An arginine projects from a helix beside an exposed strand on the target, a resolvase/invertase-type recombinase catalytic domain-containing protein from Nocardia. The binder is a 123-residue nanobody, numbered sequentially rather than by an antibody scheme. All structures and binding effects here are model predictions, and experiments could show otherwise.

Target: MASGELPKGPPRALGYIDRTLPGWPANEQRVIAHAVKLGYSLVRIVFRTAGDIDDPIMRLLDRIGGYNVAAVVVPSVEHLGERLRIVCAACDVEAVEPEVTYARARPTIPSGPDSASRDSQPEVGD

Starting design: QVQLVESGGGLAKPGGSLRLSCVATGTISSIDIMGWYRQAPGKDRELVAEITRDGSTNYADSVKGRFTISRDDAKNAVYLQMSDLKSEDTAVYYCNIDDSTYRGGIEYIDEYWGQGTRVTVSS

This is the structural model for those sequences.
Amino acid sequence: MASGELPKGPPRALGYIDRTLPGWPANEQRVIAHAVKLGYSLVRIVFRTAGDIDDPIMRLLDRIGGYNVAAVVVPSVEHLGERLRIVCAACDVEAVEPEVTYARARPTIPSGPDSASRDSQPEVGD
Amino acid sequence: QVQLVESGGGLAKPGGSLRLSCVATGTISSIDIMGWYRQAPGKDRELVAEITRDGSTNYADSVKGRFTISRDDAKNAVYLQMSDLKSEDTAVYYCNIDDSTYRGGIEYIDEYWGQGTRVTVSS
Repeated sequence: MASGELPKGPPRALGYIDRTLPGWPANEQRVIAHAVKLGYSLVRIVFRTAGDIDDPIMRLLDRIGGYNVAAVVVPSVEHLGERLRIVCAACDVEAVEPEVTYARARPTIPSGPDSASRDSQPEVGD
Repeated sequence: QVQLVESGGGLAKPGGSLRLSCVATGTISSIDIMGWYRQAPGKDRELVAEITRDGSTNYADSVKGRFTISRDDAKNAVYLQMSDLKSEDTAVYYCNIDDSTYRGGIEYIDEYWGQGTRVTVSS
């Protein structure tokens, strides 16, 4: 049930594609189609042209915040590389293939001991 | 295709100055953010400075008051004036730009990186 918030359009998403990875010509359409399938409004697709994995992820994080997106949609998690955890701290990550949702990590307040919880590993990272 | 042409790196003494330049050429739509990043040996690449289309700037704490970023949209260029150089400024400096195009209600951003220019600060 809605919490009485103002009516909103569908949640917004940002696409992220590393052009140096395989599938380059089709990846754009895969990301667009997946966002539509999941009910997102895809507002931006960022293409990375350099293959340097040690890129400055902070620019992506600023865009997530600046556009108040609920998710980043990628052709596969390889496009984010080892930055998956950092991005999941800010929003959901929706991979097209294999189709997987990596839920946004957020603080959990356990109702019992530290090990008791229904949460998944992504939610622990906050 | 867009190419970034960097220049201005080299050897400097502590307290010295260098000016880095980066010019984007090719099929450019509309440059959003331009910036400089650096990577010292054995360290992660880090933001040095960036400047948005409206002229707002952001600097790493380690360079505030010593470095100044500017852009020239007529030339599709971004500059980094480096003053009061220190040995810890030794790194390869990379130019970065975002070129954006709007189509079908979606902003498409191509993120480009330069090859890097080496700055060495030593006595």

Initially, the binder's CDR3 loop pairs backbone to backbone with the target strand at Val43, Ile45 and Phe47. Binder Glu50, Asn96 and Asp98 meet the helical arginine, target Arg59. Each round edits the incumbent, the best design so far.

## Round 1: Tyr102

With tyrosine 102 to phenylalanine, the binder is predicted to perform like the incumbent. Neither ring makes steady target contact from this CDR3 position, so the hydroxyl appears dispensable. The edit is not kept.

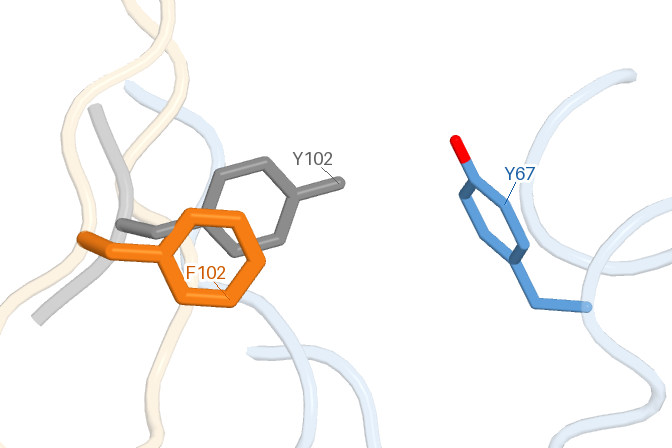
Tyrosine 102 to phenylalanine with target Tyr67, showing the old side chain in gray, the new in orange and the target in blue. The close-ups each come from a single predicted structure, whose polar contacts are dashed; the text goes by what most predictions agree on, which may be fewer bonds.

## Round 2: Ile109

Computationally, the binder carrying isoleucine 109 to arginine binds far less favorably than the incumbent. Ile109 lies in the paired strand against target Arg44 and Val46, and the variant has no reliable pose. A long, positive side chain probably fits poorly among the target's arginines.

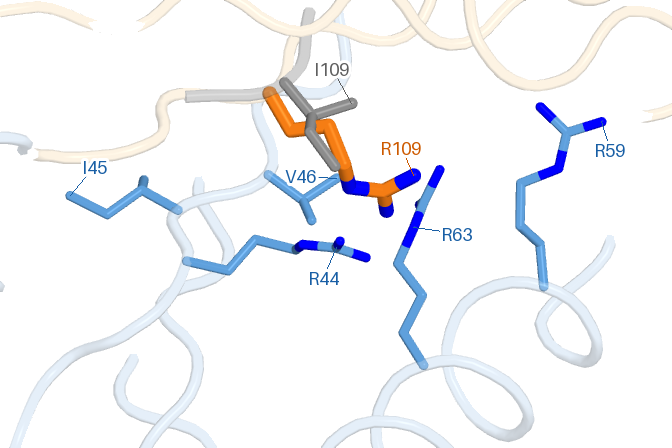
Isoleucine 109 to arginine, overlaid on the earlier pose, with target Arg44, Val46, Arg59 and Arg63.

## Round 3: Ile109

With isoleucine 109 to valine, predicted binding stays put. Valine loses contact with target Val46 but retains the backbone pairing and still rests against target Arg44. A smaller branched hydrophobic residue seems sufficient, though Ile109 remains in the incumbent.

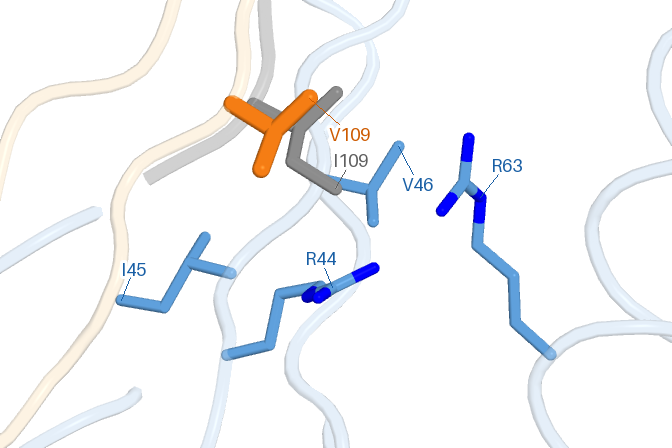
Isoleucine 109 to valine with target Arg44, Ile45 and Val46.

## Round 4: Arg103

With arginine 103 to valine, the binder is predicted to underperform the incumbent. Arg103 in CDR3 forms a salt bridge with target Glu28, which valine cannot supply. The variant's placement is uncertain, suggesting that this charge pair helps anchor the loop.

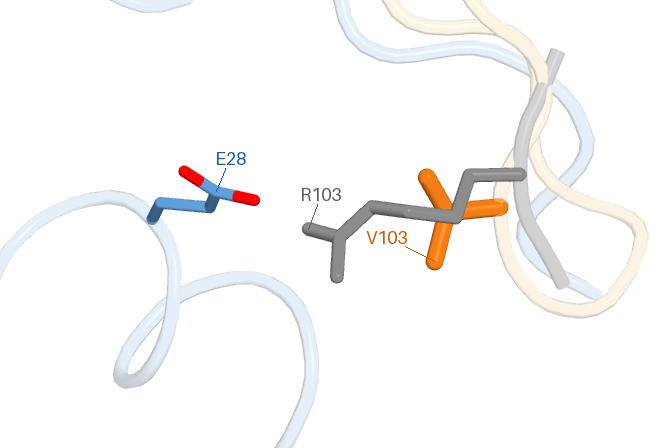
Arginine 103 to valine with target Glu28.

## Round 5: Tyr102 and Tyr112

The binder carrying tyrosine 102 to glycine and tyrosine 112 to arginine binds comparably to the incumbent in the model. Position 112 exchanges packing against target Thr49 for a like charge near target Arg19, while 102 still lacks steady contact. Binder Glu111 loses its backbone hydrogen bond to Thr49, but binder Tyr37 and Asn96 settle against target Arg59, perhaps compensating. Neither edit is kept.

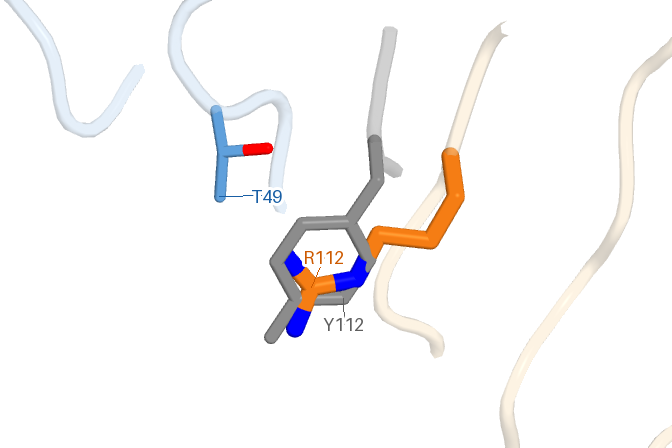
Tyrosine 112 to arginine with target Thr49.

## Round 6: Tyr108

With tyrosine 108 to asparagine, predicted binding goes down sharply. This CDR3 ring lies across target Glu28, Ile45 and Phe47 and hydrogen-bonds to Glu28. The variant cannot be placed confidently, probably because small, polar asparagine leaves that largely hydrophobic patch uncovered.

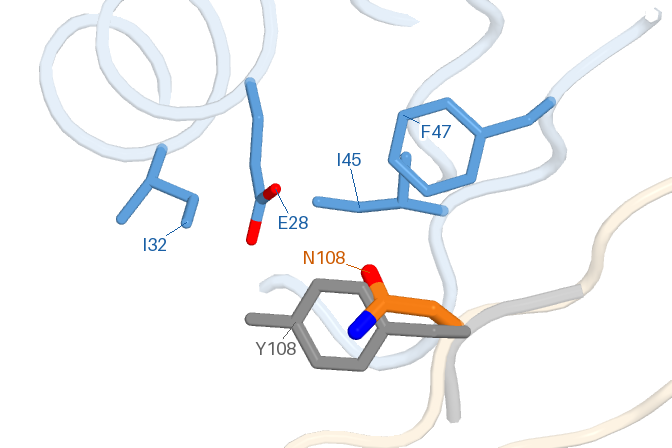
Tyrosine 108 to asparagine, overlaid on the earlier pose, with target Glu28, Ile45 and Phe47.

## Round 7: Ile97 and Asp110

With isoleucine 97 to tyrosine and aspartate 110 to glycine, the binder is expected to underperform the incumbent. Ile97 has no steady target contact, whereas Asp110 forms a salt bridge with target Arg19 and touches target Phe47. No dependable pose emerges. The lost charge, a looser backbone or added bulk at 97 could each be responsible.

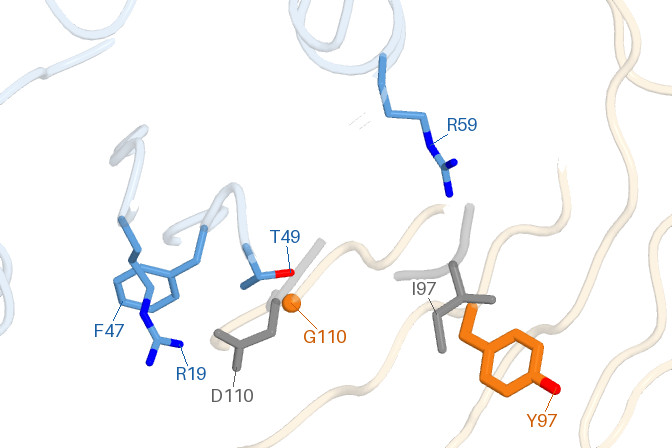
Aspartate 110 to glycine and isoleucine 97 to tyrosine with target Arg19, Phe47, Thr49 and Arg59.

## Round 8: Asp98 and Tyr102

Computationally, the binder carrying aspartate 98 to threonine and tyrosine 102 to valine binds much less favorably than the incumbent. Asp98 forms salt bridges with target Arg59 and Arg63, and the variant lacks a trustworthy pose. Since 102 tolerates other residues, losing the acid is the likelier cause, although neither edit is tested alone.

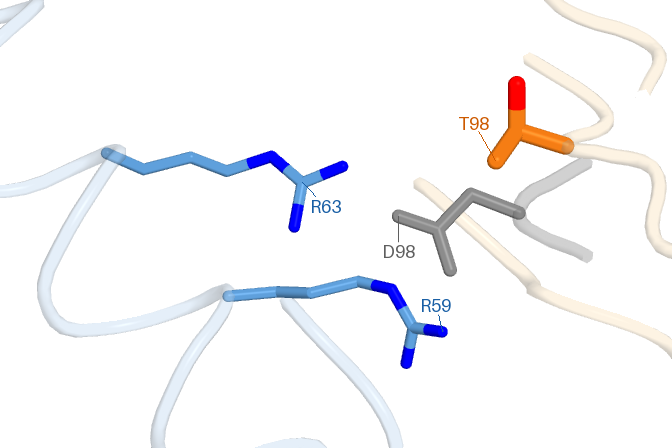
Aspartate 98 to threonine with target Arg59 and Arg63.

## Round 9: Asn96

With asparagine 96 to tyrosine, predicted binding goes up. At the base of CDR3, tyrosine preserves the hydrogen bond to target Arg59 and adds packing, plausibly because an aromatic ring suits arginine's flat, charged group. Arg59 also gains contact with binder Tyr37 and a salt bridge with binder Glu111. This design becomes the incumbent.

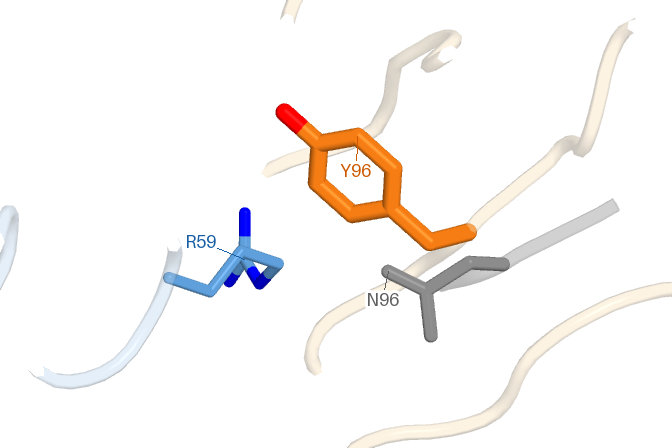
Asparagine 96 to tyrosine with target Arg59.

## Round 10: Glu107

With glutamate 107 to asparagine, the modelled binder performs like the incumbent. The salt bridge to target Arg44 disappears, as does binder Glu111's packing against target Arg59. Contact with Arg44 and backbone bonds to target Val43 and Ile45 persist, and apparently matter more than charge. Glu107 stays.

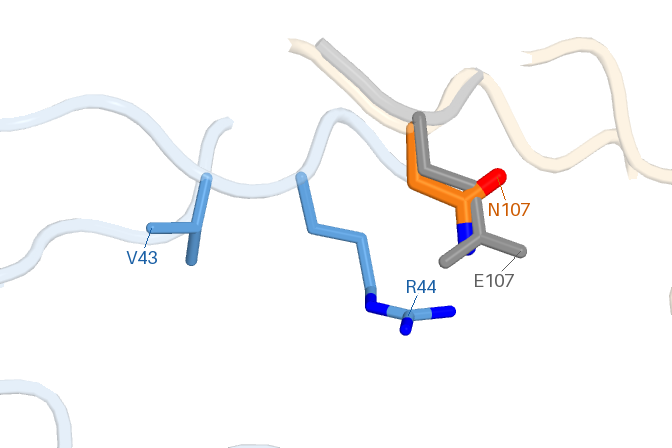
Glutamate 107 to asparagine with target Val43 and Arg44.

## Round 11: Ile33 and Glu107

Computationally, the binder carrying isoleucine 33 to threonine and glutamate 107 to tyrosine binds more favorably than the incumbent. Thr33 in CDR1 newly grazes target Arg59. Tyr107 keeps the backbone pairing and rests against target Arg44 without the salt bridge.

Binder framework Arg45 gains a hydrogen bond to the backbone of target Asp55. Meanwhile, binder Glu50 loses its salt bridge and binder Tyr96 its hydrogen bond to Arg59, and binder Tyr108 loses its hydrogen bond to target Glu28. These contacts do not clearly explain the gain, and neither edit can be credited alone. Both are carried forward.

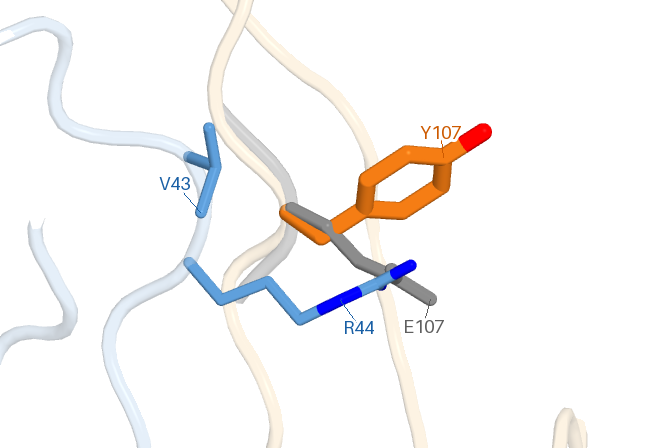
Glutamate 107 to tyrosine with target Val43 and Arg44.

## Round 12: Glu111

With glutamate 111 to leucine, predicted binding falls steeply. Glu111 makes backbone hydrogen bonds with target Phe47 and Thr49 and salt bridges with target Arg59 and Arg63. Leucine yields no reliable pose, suggesting that an acid is needed to tie this end of CDR3 to the helix.

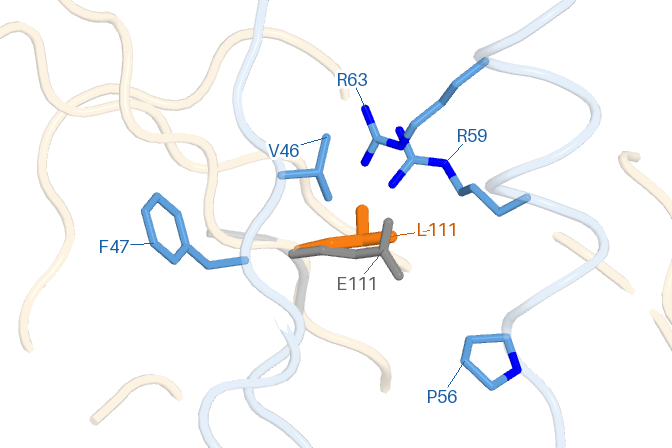
Glutamate 111 to leucine, overlaid on the earlier pose, with target Phe47, Arg59 and Arg63.

## Round 13: Tyr107

With tyrosine 107 to aspartate, the binder is predicted to perform like the incumbent. Aspartate retains the backbone bonds and packing and restores a salt bridge to target Arg44. Neither a ring nor a charge seems essential here, and Tyr107 stays.

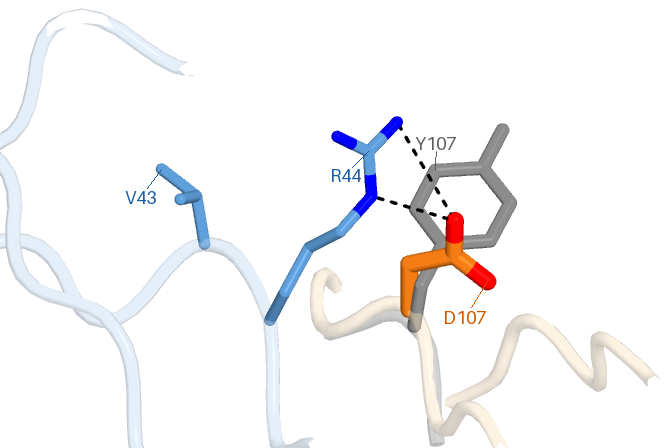
Tyrosine 107 to aspartate with target Val43 and Arg44.

## Round 14: Tyr96

In the model, the binder carrying tyrosine 96 to glutamine binds less favorably than the incumbent. Glutamine hydrogen-bonds to target Arg59 but gives up the ring's packing, a likely source of the decline. Hydrogen bonds from binder Tyr37 to target Asp62 and from binder Arg45 to target Asp55 also disappear.

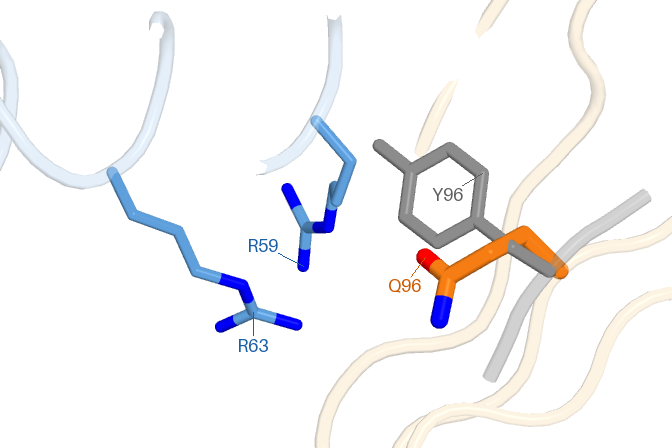
Tyrosine 96 to glutamine with target Arg59 and Arg63.

## Round 15: Gly105

With glycine 105 to asparagine, predicted binding holds level. Either residue only brushes target Leu42 and Val43 from CDR3. Binder Arg45 loses its hydrogen bond to target Asp55 at no evident cost. The edit is not kept.

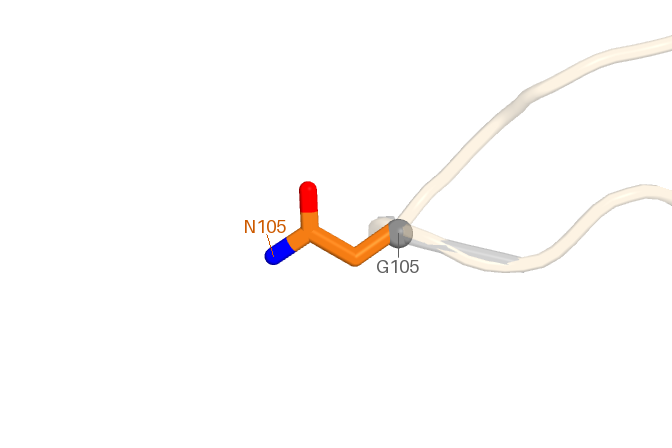
Glycine 105 to asparagine, with no target residue near enough to draw.

## Round 16: Tyr96

With tyrosine 96 to aspartate, the binder is expected to underperform the incumbent. Aspartate still lies against target Arg59 and adds a salt bridge. The bond from binder Arg45 to target Asp55 is lost, but round 15 tolerates that, so the contacts leave the decline unexplained. A broad aromatic surface may suit this position better than an opposite charge.

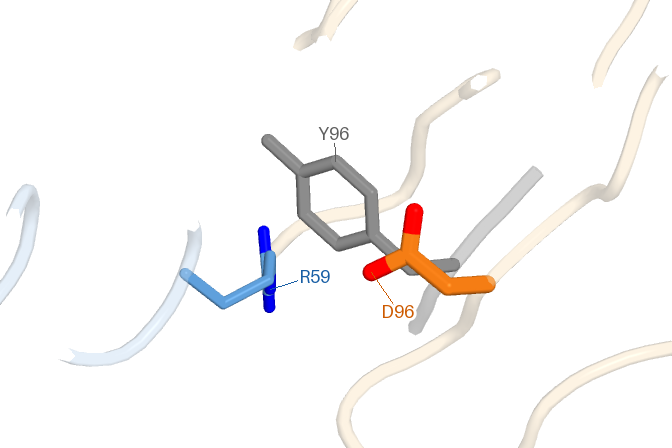
Tyrosine 96 to aspartate with target Arg59.

## Round 17: Tyr108

With tyrosine 108 to asparagine in the current incumbent, predicted binding again drops sharply. The variant has no dependable pose. Here Tyr108 covers target Glu28, Ile45 and Phe47 without its earlier hydrogen bond, which points to the ring's packing as its main contribution.

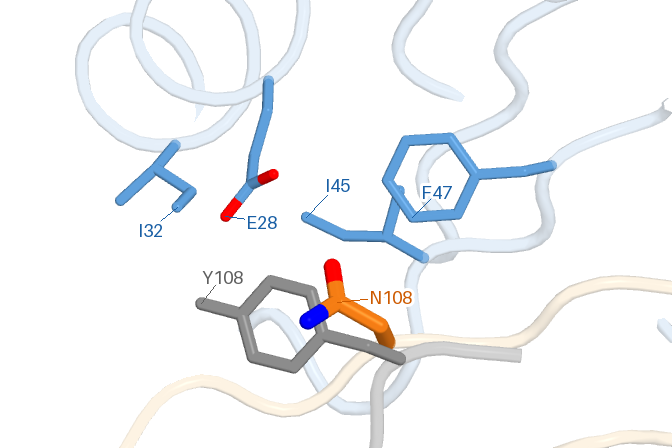
Tyrosine 108 to asparagine, overlaid on the incumbent's pose, with target Glu28, Ile32, Ile45 and Phe47.

## What the target favors

The best design comes from round 11 and combines isoleucine 33 to threonine, asparagine 96 to tyrosine and glutamate 107 to tyrosine. It is predicted to bind far better than the start, with moderate confidence in its modelled interface.

Final design: QVQLVESGGGLAKPGGSLRLSCVATGTISSIDTMGWYRQAPGKDRELVAEITRDGSTNYADSVKGRFTISRDDAKNAVYLQMSDLKSEDTAVYYCYIDDSTYRGGIYYIDEYWGQGTRVTVSS

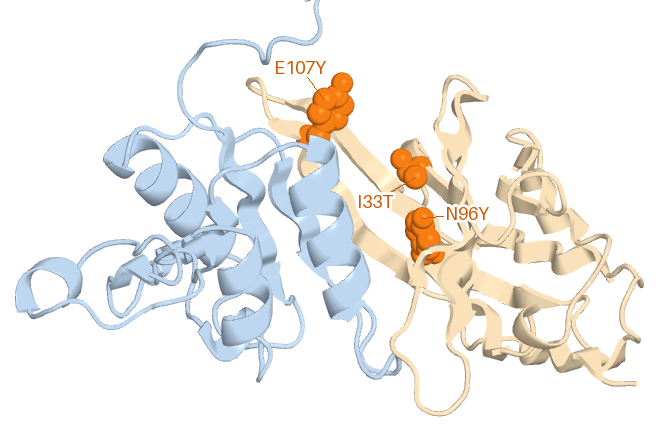
The final complex, with the target pale blue, the binder pale orange and side chains that differ from the start as orange spheres.

The predictions favor a binder that pairs with the target strand through backbone bonds at 107, 109 and 111. They favor an aromatic ring at 108 over target Ile45 and Phe47, and a branched hydrophobic residue at 109. Facing target Arg59 and Arg63, they favor an acid at 111 and probably at 98, with tyrosine at 96 against Arg59. Arginine at 103 complements target Glu28.

Binder positions 102, 105 and 107 appear more tolerant, and an added salt bridge does not guarantee a gain. The predictions argue against arginine at 109, small polar replacements for the rings at 96 and 108, and hydrophobic replacements for the charges at 103 and 111.